# Mutating a minibinder against a Vibrionaceae exonuclease domain-containing protein

The target was an exonuclease domain-containing protein from Vibrionaceae.

Target sequence: MWATLDFEASGLSEQSYPIEVGYSLPDGTGNSLLINPLTASDVWQYWDDYAEQEIHQISRQILQQDGMQVVEVCQHLNAVLGQYEQVFCDSQWDLFWLGRLYHAAHMRPSFTLTEVGMWLLRENGIERSHFQQTLANLGPSKHRAEWDAKQIRQAIDQLTR

Starting binder sequence: MLEKVSDEKLLKMSDEELMELFKKIVEDPEGFEDLNTQIGWLAIDVDDKTLEKFMKAMFKALQ

Here is the predicted structure of the unmutated complex.
């Protein structure tokens, strides 16, 4: 069986870092975790005001007040996601942010994160444009990680019936 | 797997060599297993400067 994962990030730059991670599981459950950048590294400084204002609506103050320590986030993800053969994401950016997260925690992922577009094409003959259209037909992104991870799961389920 | 590269070789690669490696990995669906293995190694075995070198190369390959 497989799960899905999505990140929200401080922006889209080589200096960006994850601020929220969410997942969806085969039993229909999921969760999301805010990530406190102060528990990571001094280099976690990049912040895109447009992303905050127009995309994710998550302030740095909320991350510092309510965010989990990076070690706790990674421990949780390993405990939950390590039991699945595959974890899918819809962007190579999620691989990038996974790397920054786990390095900051000094941990290794216990799961494999796979960008689903390449997997769907190879294993099912499903083109990326068809996946993107299916995802778009489910509705606009809420830019909250658990919600988006559930939409990714629904799109995969529709395409692989 | 696209290619198995030793940890020692990865640390010595130039930025351009790393970018080309990551492009090959991204283009090969089986390459994600290699990338996840290298992320795990990078998370534990390298300092911040080396990590930033690898992350920069990965970012450029994703463009």

Every structure and binding outcome described here came from computation, not from experiment.

## Binder helices 3 and 4 and their surroundings

Swapping in F32S/I39L was predicted to leave the binder about as good as the starting design, which remained the current lead. Both mutations lay in helix 3, where one traded an aromatic ring for a small polar group and the other reshaped an aliphatic side chain. Neither sequence could be placed reliably on the target, so there were no contacts to compare.

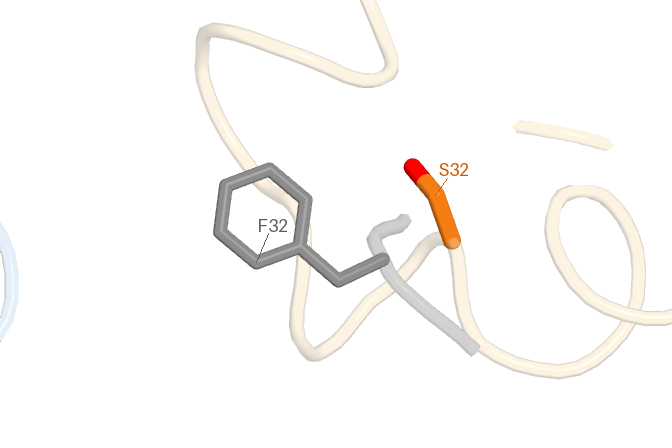
F32S, with the old binder laid onto the new pose and no target residue near enough to draw; close-ups show old side chains in gray, new ones in orange and target residues in blue. Only one of the repeated predictions is pictured each time, with dashes for its possible hydrogen bonds; a bond that most other predictions lack is treated as absent in the text.

V46Y/K56Q likely disfavored complex formation, according to the prediction. It put a large aromatic residue in the loop before helix 4 and removed a positive charge from that helix. The binding mode was still unresolved, so contacts could not explain the decline.

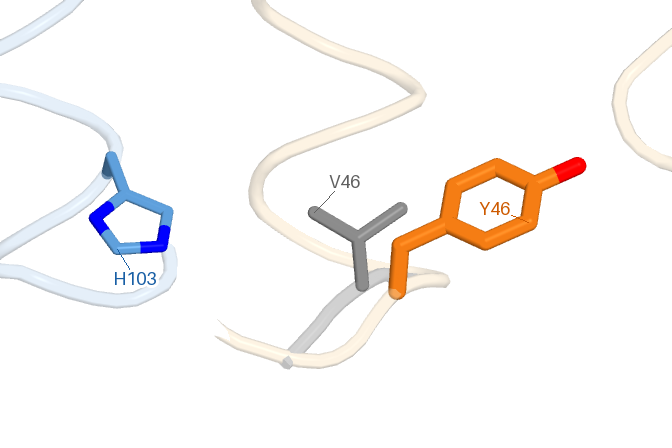
V46Y, shown with target H103.

The M55K/F59N mutant was expected to bind the target less avidly than the current lead. Two hydrophobic side chains on helix 4 became charged or polar. This may have removed surface suited to burial against the target, although neither design had a dependable pose in which to check.

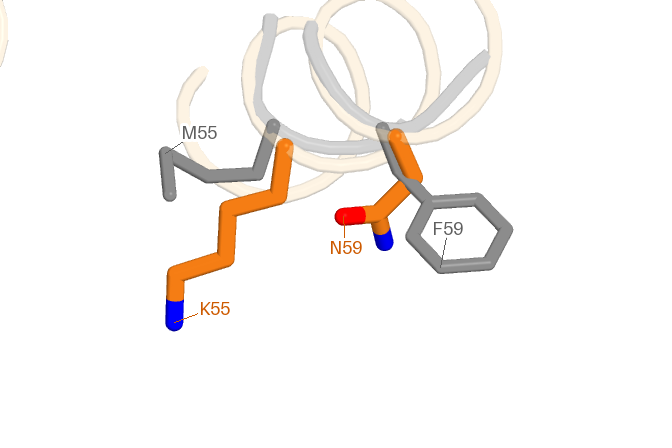
M55K/F59N, with the old binder laid onto the new pose and no target residue near enough to draw.

The computed annotation for D15S/L51F was strongly affinity-enhancing. The binder now took a well-defined position, with F51 on helix 4 resting against target G99, R100 and H103. S15, on helix 2, made no consistent contact.

Glycine leaves an opening on a helix surface, and a flat ring can cover it while leaning on neighboring arginine and histidine side chains. That made F51 the more plausible contributor, though neither mutation was added alone. This design became the current lead, and both mutations were carried forward.

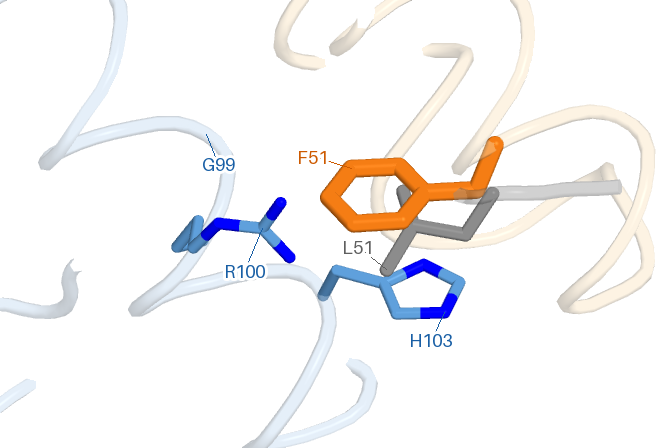
L51F, shown with target G99, R100 and H103.

## Along the target helix from Q92 to H103

The prediction flagged F59M for a possible large affinity loss. In the current lead, F59 on helix 4 nestled against target S13, E14 and W93; with methionine there, the binder no longer had a reliable placement. Methionine is also hydrophobic, which suggested that this site needed the breadth and rigidity of a ring beside the tryptophan.

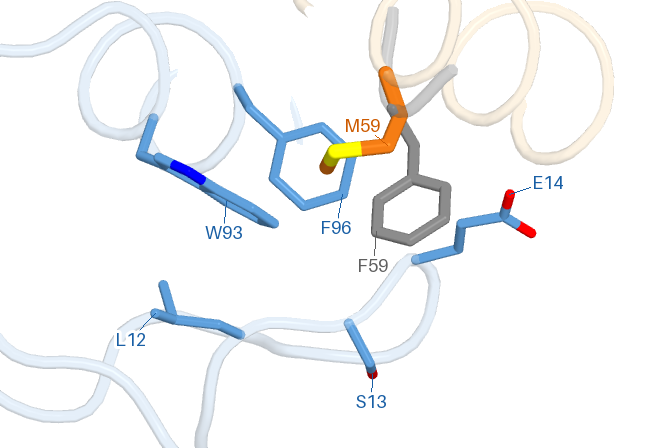
F59M, shown with target L12, S13, E14, W93 and F96.

As far as predicted binding went, F32N was highly detrimental. F32 on helix 3 had lain against target Q92, and the variant had no clear binding mode. A short polar amide probably could not cover the same surface. The earlier design containing F32S had shown little change, but its parent had no defined interface to lose.

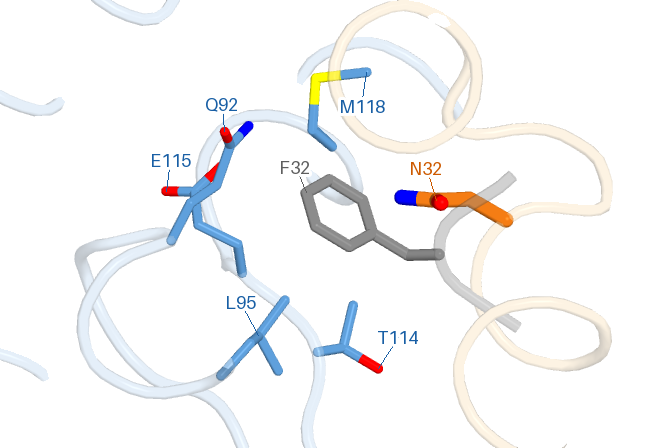
F32N, laid onto the earlier design's pose, with target Q92, L95, T114, E115 and M118.

Swapping in L35Q/F51E was predicted to make a much weaker binder. Binder L35 had made no persistent contact, whereas F51 had covered target G99, R100 and H103. The pose became uncertain, even though glutamate could in principle pair with R100. Loss of the ring was the likelier cause, but L35Q may have contributed.

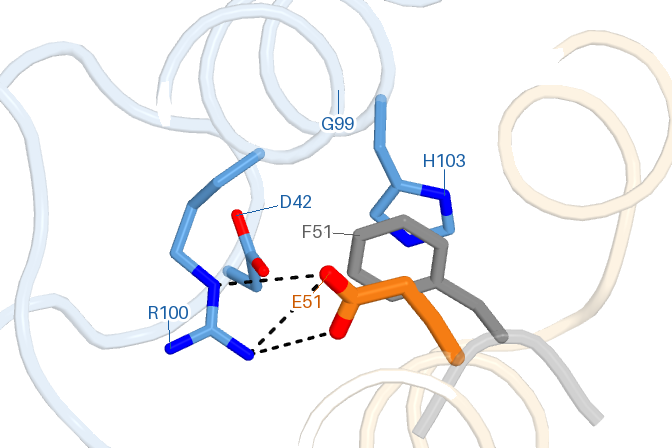
F51E, shown with target D42, G99, R100 and H103.

In the model, K56R likely left complex formation unaffected. K56 on helix 4 already touched target E14, and arginine kept that contact while adding a salt bridge. Elsewhere, binder I44 moved from target M107 to P109, and binder L62 lost contact with target F96. These changes may have offset one another, and the mutation was not kept.

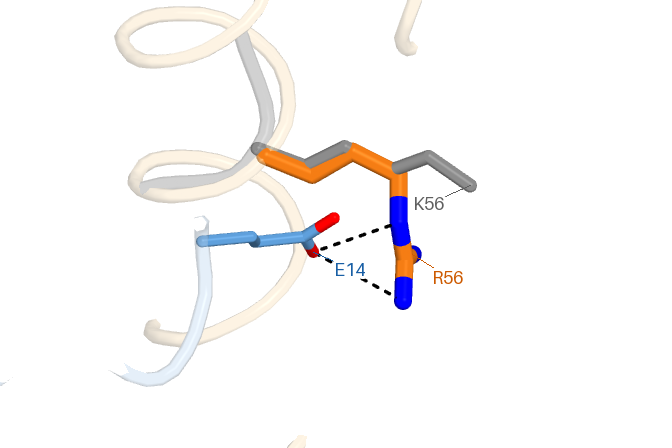
K56R, shown with target E14.

The F51A mutant was expected to bind far less avidly than the current lead. Cutting the side chain back to a methyl group removed the ring that had met target G99, R100 and H103, and the binder lost its defined position. This single mutation isolated the importance of F51. Together with the leucine and glutamate versions, it suggested that the patch favored a large, flat, nonpolar group.

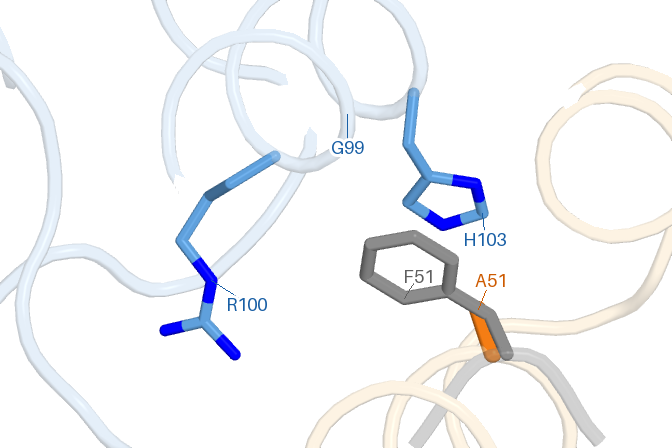
F51A, shown with target G99, R100 and H103.

The computed annotation for L35Y/D48F was strongly affinity-reducing. D48 on helix 4 had formed a hydrogen bond to target H103, which a phenylalanine side chain cannot reproduce. Tyrosine also added bulk at binder position 35, which had not been engaging the target. The variant could not be placed with confidence, and either mutation might have been responsible.

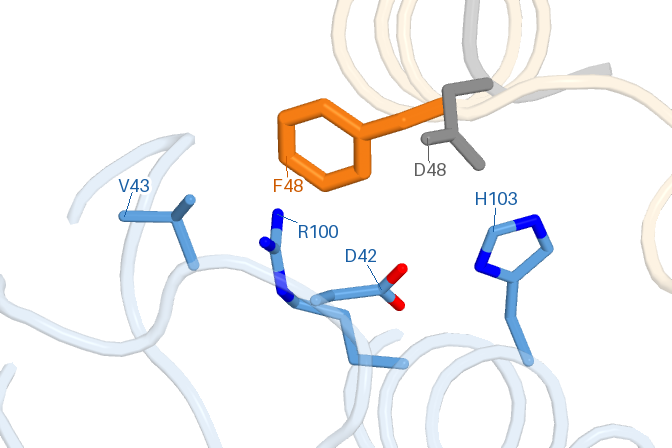
D48F, shown with target D42, V43, R100 and H103.

## Around target Q92, F96 and M118

P29W was flagged as making little or no difference to predicted affinity. P29, early in helix 3, had only grazed target M118, whereas tryptophan lay against both T114 and M118. Binder W41 also gained contact with target P109, but binder E52 came near the like-charged target E14. Repulsion may have cancelled the extra packing, and the current lead stayed as it was.

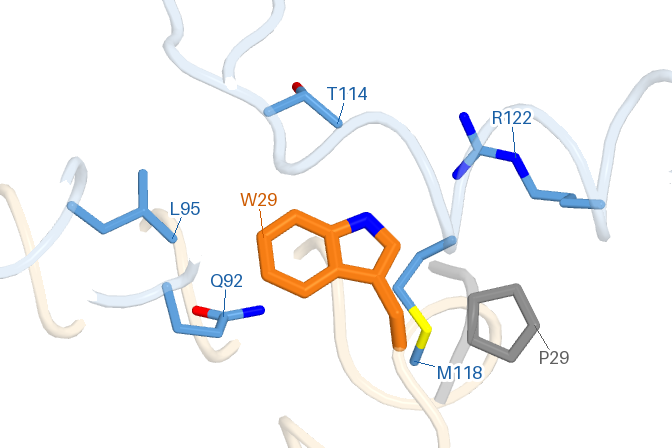
P29W, shown with target Q92, L95, T114, M118 and R122.

For modelled binding to the target, I25V was beneficial. Neither isoleucine nor valine at this helix 2 position made lasting target contact, and the gains appeared elsewhere. Binder V26 formed a backbone hydrogen bond to target Q92, binder F32 reached target T114, and binder L35 met target L95.

Trimming the side chain by one carbon may have let neighboring parts of the binder settle differently, a way for residues outside an interface to influence it. The design became the current lead, carrying D15S/I25V/L51F.

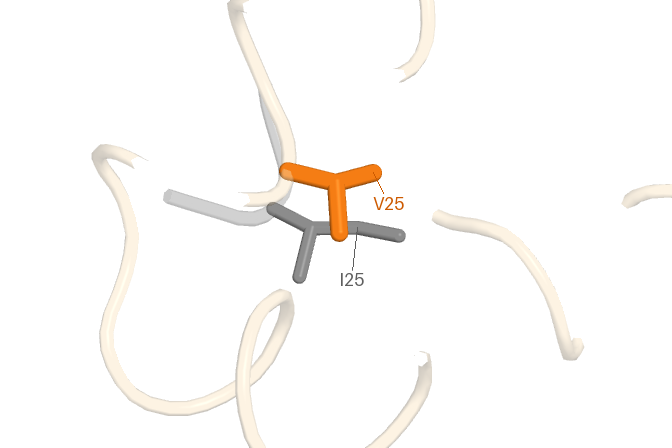
I25V, with no target residue near enough to draw.

Swapping in W41N/M58Q/K60D was predicted to leave the binder much weaker. Locally, little changed: binder position 41 still brushed target R108, position 58 still lay against target F96, and position 60 still had no regular partner. However, the pose shifted. Binder V26 lost its packing and hydrogen bond with target Q92, and binder P29 lost contact with target R122. The charge reversal at position 60 might have acted indirectly, but its effect was not isolated.

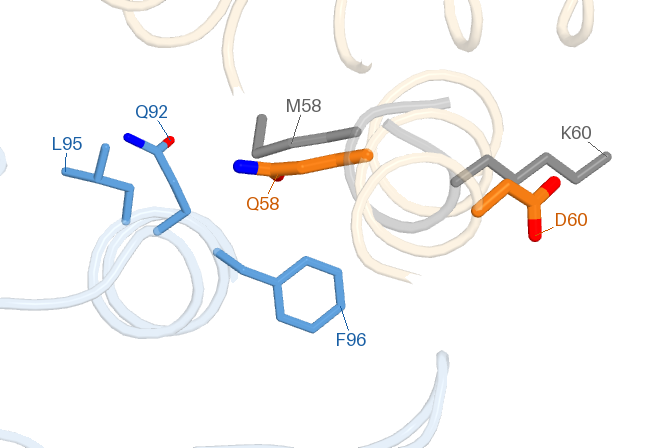
M58Q/K60D, shown with target Q92, L95 and F96.

By the prediction, V26T/K56I likely disfavored complex formation to a large degree. Binder loop residue V26 had packed against and hydrogen-bonded to target Q92, while threonine merely skimmed target M118. Binder I56 preserved the contact with target E14.

Binder F32 also lost target T114 and E115, and binder L35 lost target L95. Closer packing of binder W41 against target R108 and a backbone hydrogen bond from binder A43 to target H103 apparently did not compensate. The losses clustered toward the position 26 end, although K56I could not be ruled out.

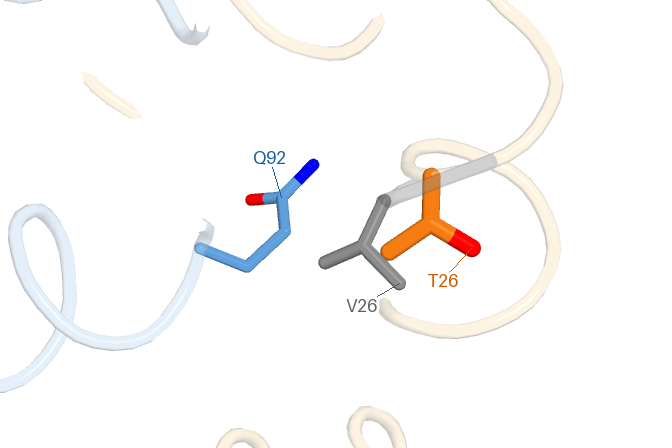
V26T, shown with target Q92.

The N36F/W41N/M58Q mutant was expected to bind more avidly than the current lead. N36 on helix 3 had touched target T112 and L113 and hydrogen-bonded to the L113 backbone. F36 instead lay against target Q92 and L95, where the leucine offered a nonpolar partner for its ring. Binder N41 gave up the glancing contact with target R108, and Q58 stayed against target F96.

The pose shifted, bringing binder E33 to target M118 and binder I44 to target Y102, and adding a backbone hydrogen bond from binder A43 to target H103. The contacts of binder V26 and P29 with target Q92 and R122, respectively, were lost.

W41N/M58Q had fared much worse when paired with K60D on the same parent. F36 may therefore have helped, D60 may have hurt, or both. All three mutations were carried into the new current lead.

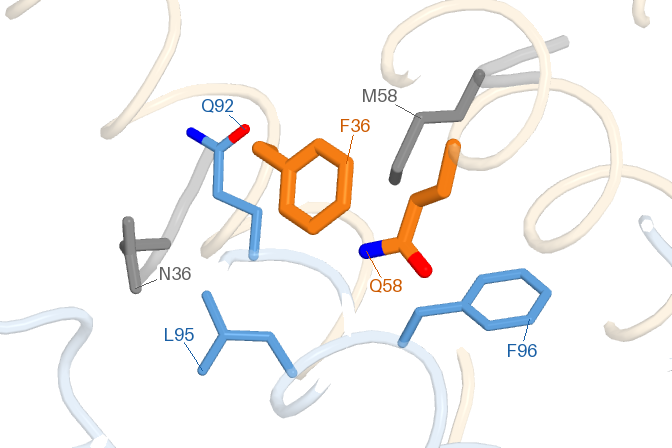
N36F/M58Q, with the old binder laid onto the new pose, beside target Q92, L95 and F96.

The computed annotation for M19L/V26L/K49E was sharply affinity-reducing. None of these binder positions had been in sustained contact with the target, and only L26 became so, reaching target Q92. Binder F32 gained target L95, and binder E33 moved from target M118 to hydrogen-bond with T114. Meanwhile, binder F36 lost target Q92 and binder I44 lost target Y102. Leucine may have competed with F36 for the same surface, though the other mutations could also have mattered.

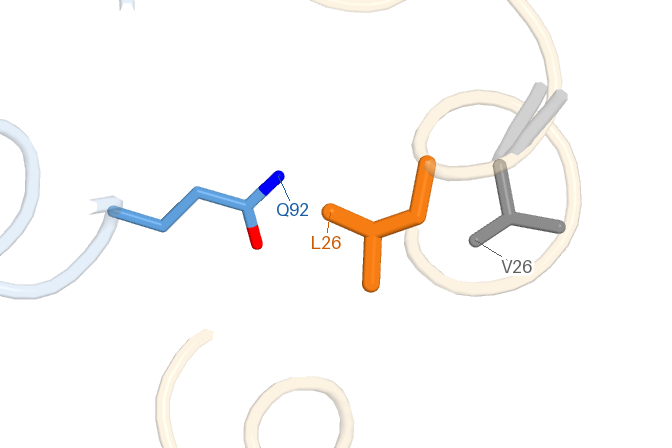
V26L, with the old binder laid onto the new pose, beside target Q92.

## Binder helix 3 opposite target L98 and G99

Q38R/G40M drew a flag for a possible large loss of predicted affinity. Binder position 38 had no stable target contact before or after. G40 had none either, but methionine there reached target L98 and G99. The added contact did not itself explain the decline. Possibly the helices needed the clearance that glycine provided, or the new positive charge was unfavorable.

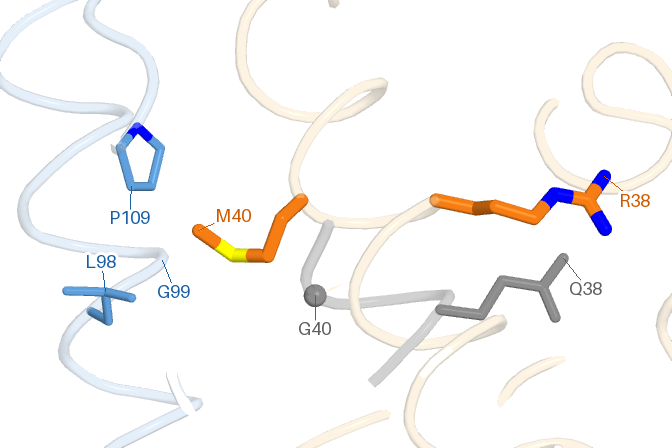
Q38R/G40M, shown with target L98, G99 and P109.

As far as computed binding went, K9E/F22W/G40M was highly detrimental. Binder positions 9 and 22, on helices 1 and 2, remained without consistent target contacts, while M40 again pressed against target L98 and G99. Binder F32 gained target L95 and M118, and binder E33 hydrogen-bonded to target T114. In exchange, binder F36 lost target Q92, and binder E33 and I44 lost their M118 contact and H103 backbone hydrogen bond, respectively.

G40M had now fared poorly with different companion mutations. That pointed to bulk at position 40 as the problem, although it was never tested alone.

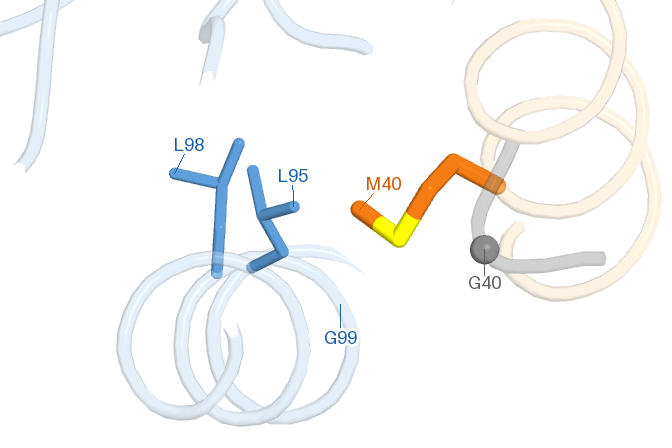
G40M, shown with target L95, L98 and G99.

## The whole interface

The best design overall carried D15S/I25V/N36F/W41N/L51F/M58Q. It was predicted to bind far better than the starting design, with a confidently modelled interface.

Final binder sequence: MLEKVSDEKLLKMSSEELMELFKKVVEDPEGFEDLFTQIGNLAIDVDDKTFEKFMKAQFKALQ

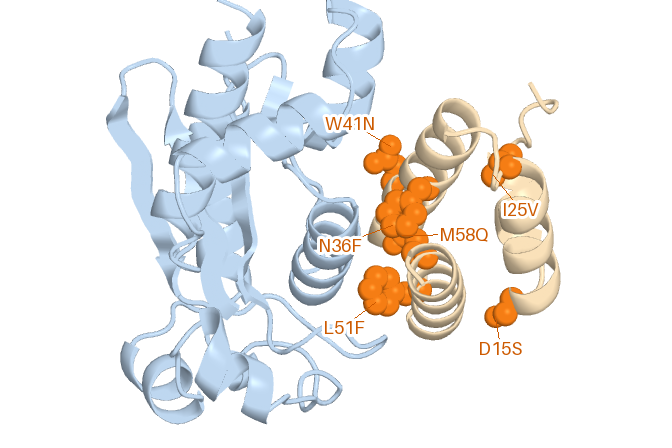
The final complex, with the target in pale blue, the binder in pale orange and side chains that differ from the start as orange spheres.

The predictions favored a binder that laid aromatic rings along the target's Q92 to H103 stretch. Single mutations gave the clearest support to binder F51 over target G99, R100 and H103, binder F59 against target S13, E14 and W93, and binder F32 at target Q92. Binder F36, beside target Q92 and L95, fitted the pattern but was not isolated. Binder M55, Q58 and L62 covered target F96, and binder I44 supplied aliphatic packing against target Y102 and P109.

Polar contacts bordered this surface in the favored model. Target H103 was hydrogen-bonded to binder D48 and, through backbone bonds, to binder A43 and I44. Acidic side chains matched the target's arginines, with binder E30 and D34 at R122 and binder D45 at R108, though these were never varied. Lysine and arginine served about equally at binder position 56, next to target E14, and valine was preferred to isoleucine at binder position 25.

The predictions argued against replacing the rings at binder positions 32, 51 and 59 with smaller, polar or flexible side chains. Less certainly, they disfavored bulk at position 40 and substitutions at V26 or D48. An added contact alone was a poor guide, since several designs gained one with no improvement in predicted binding.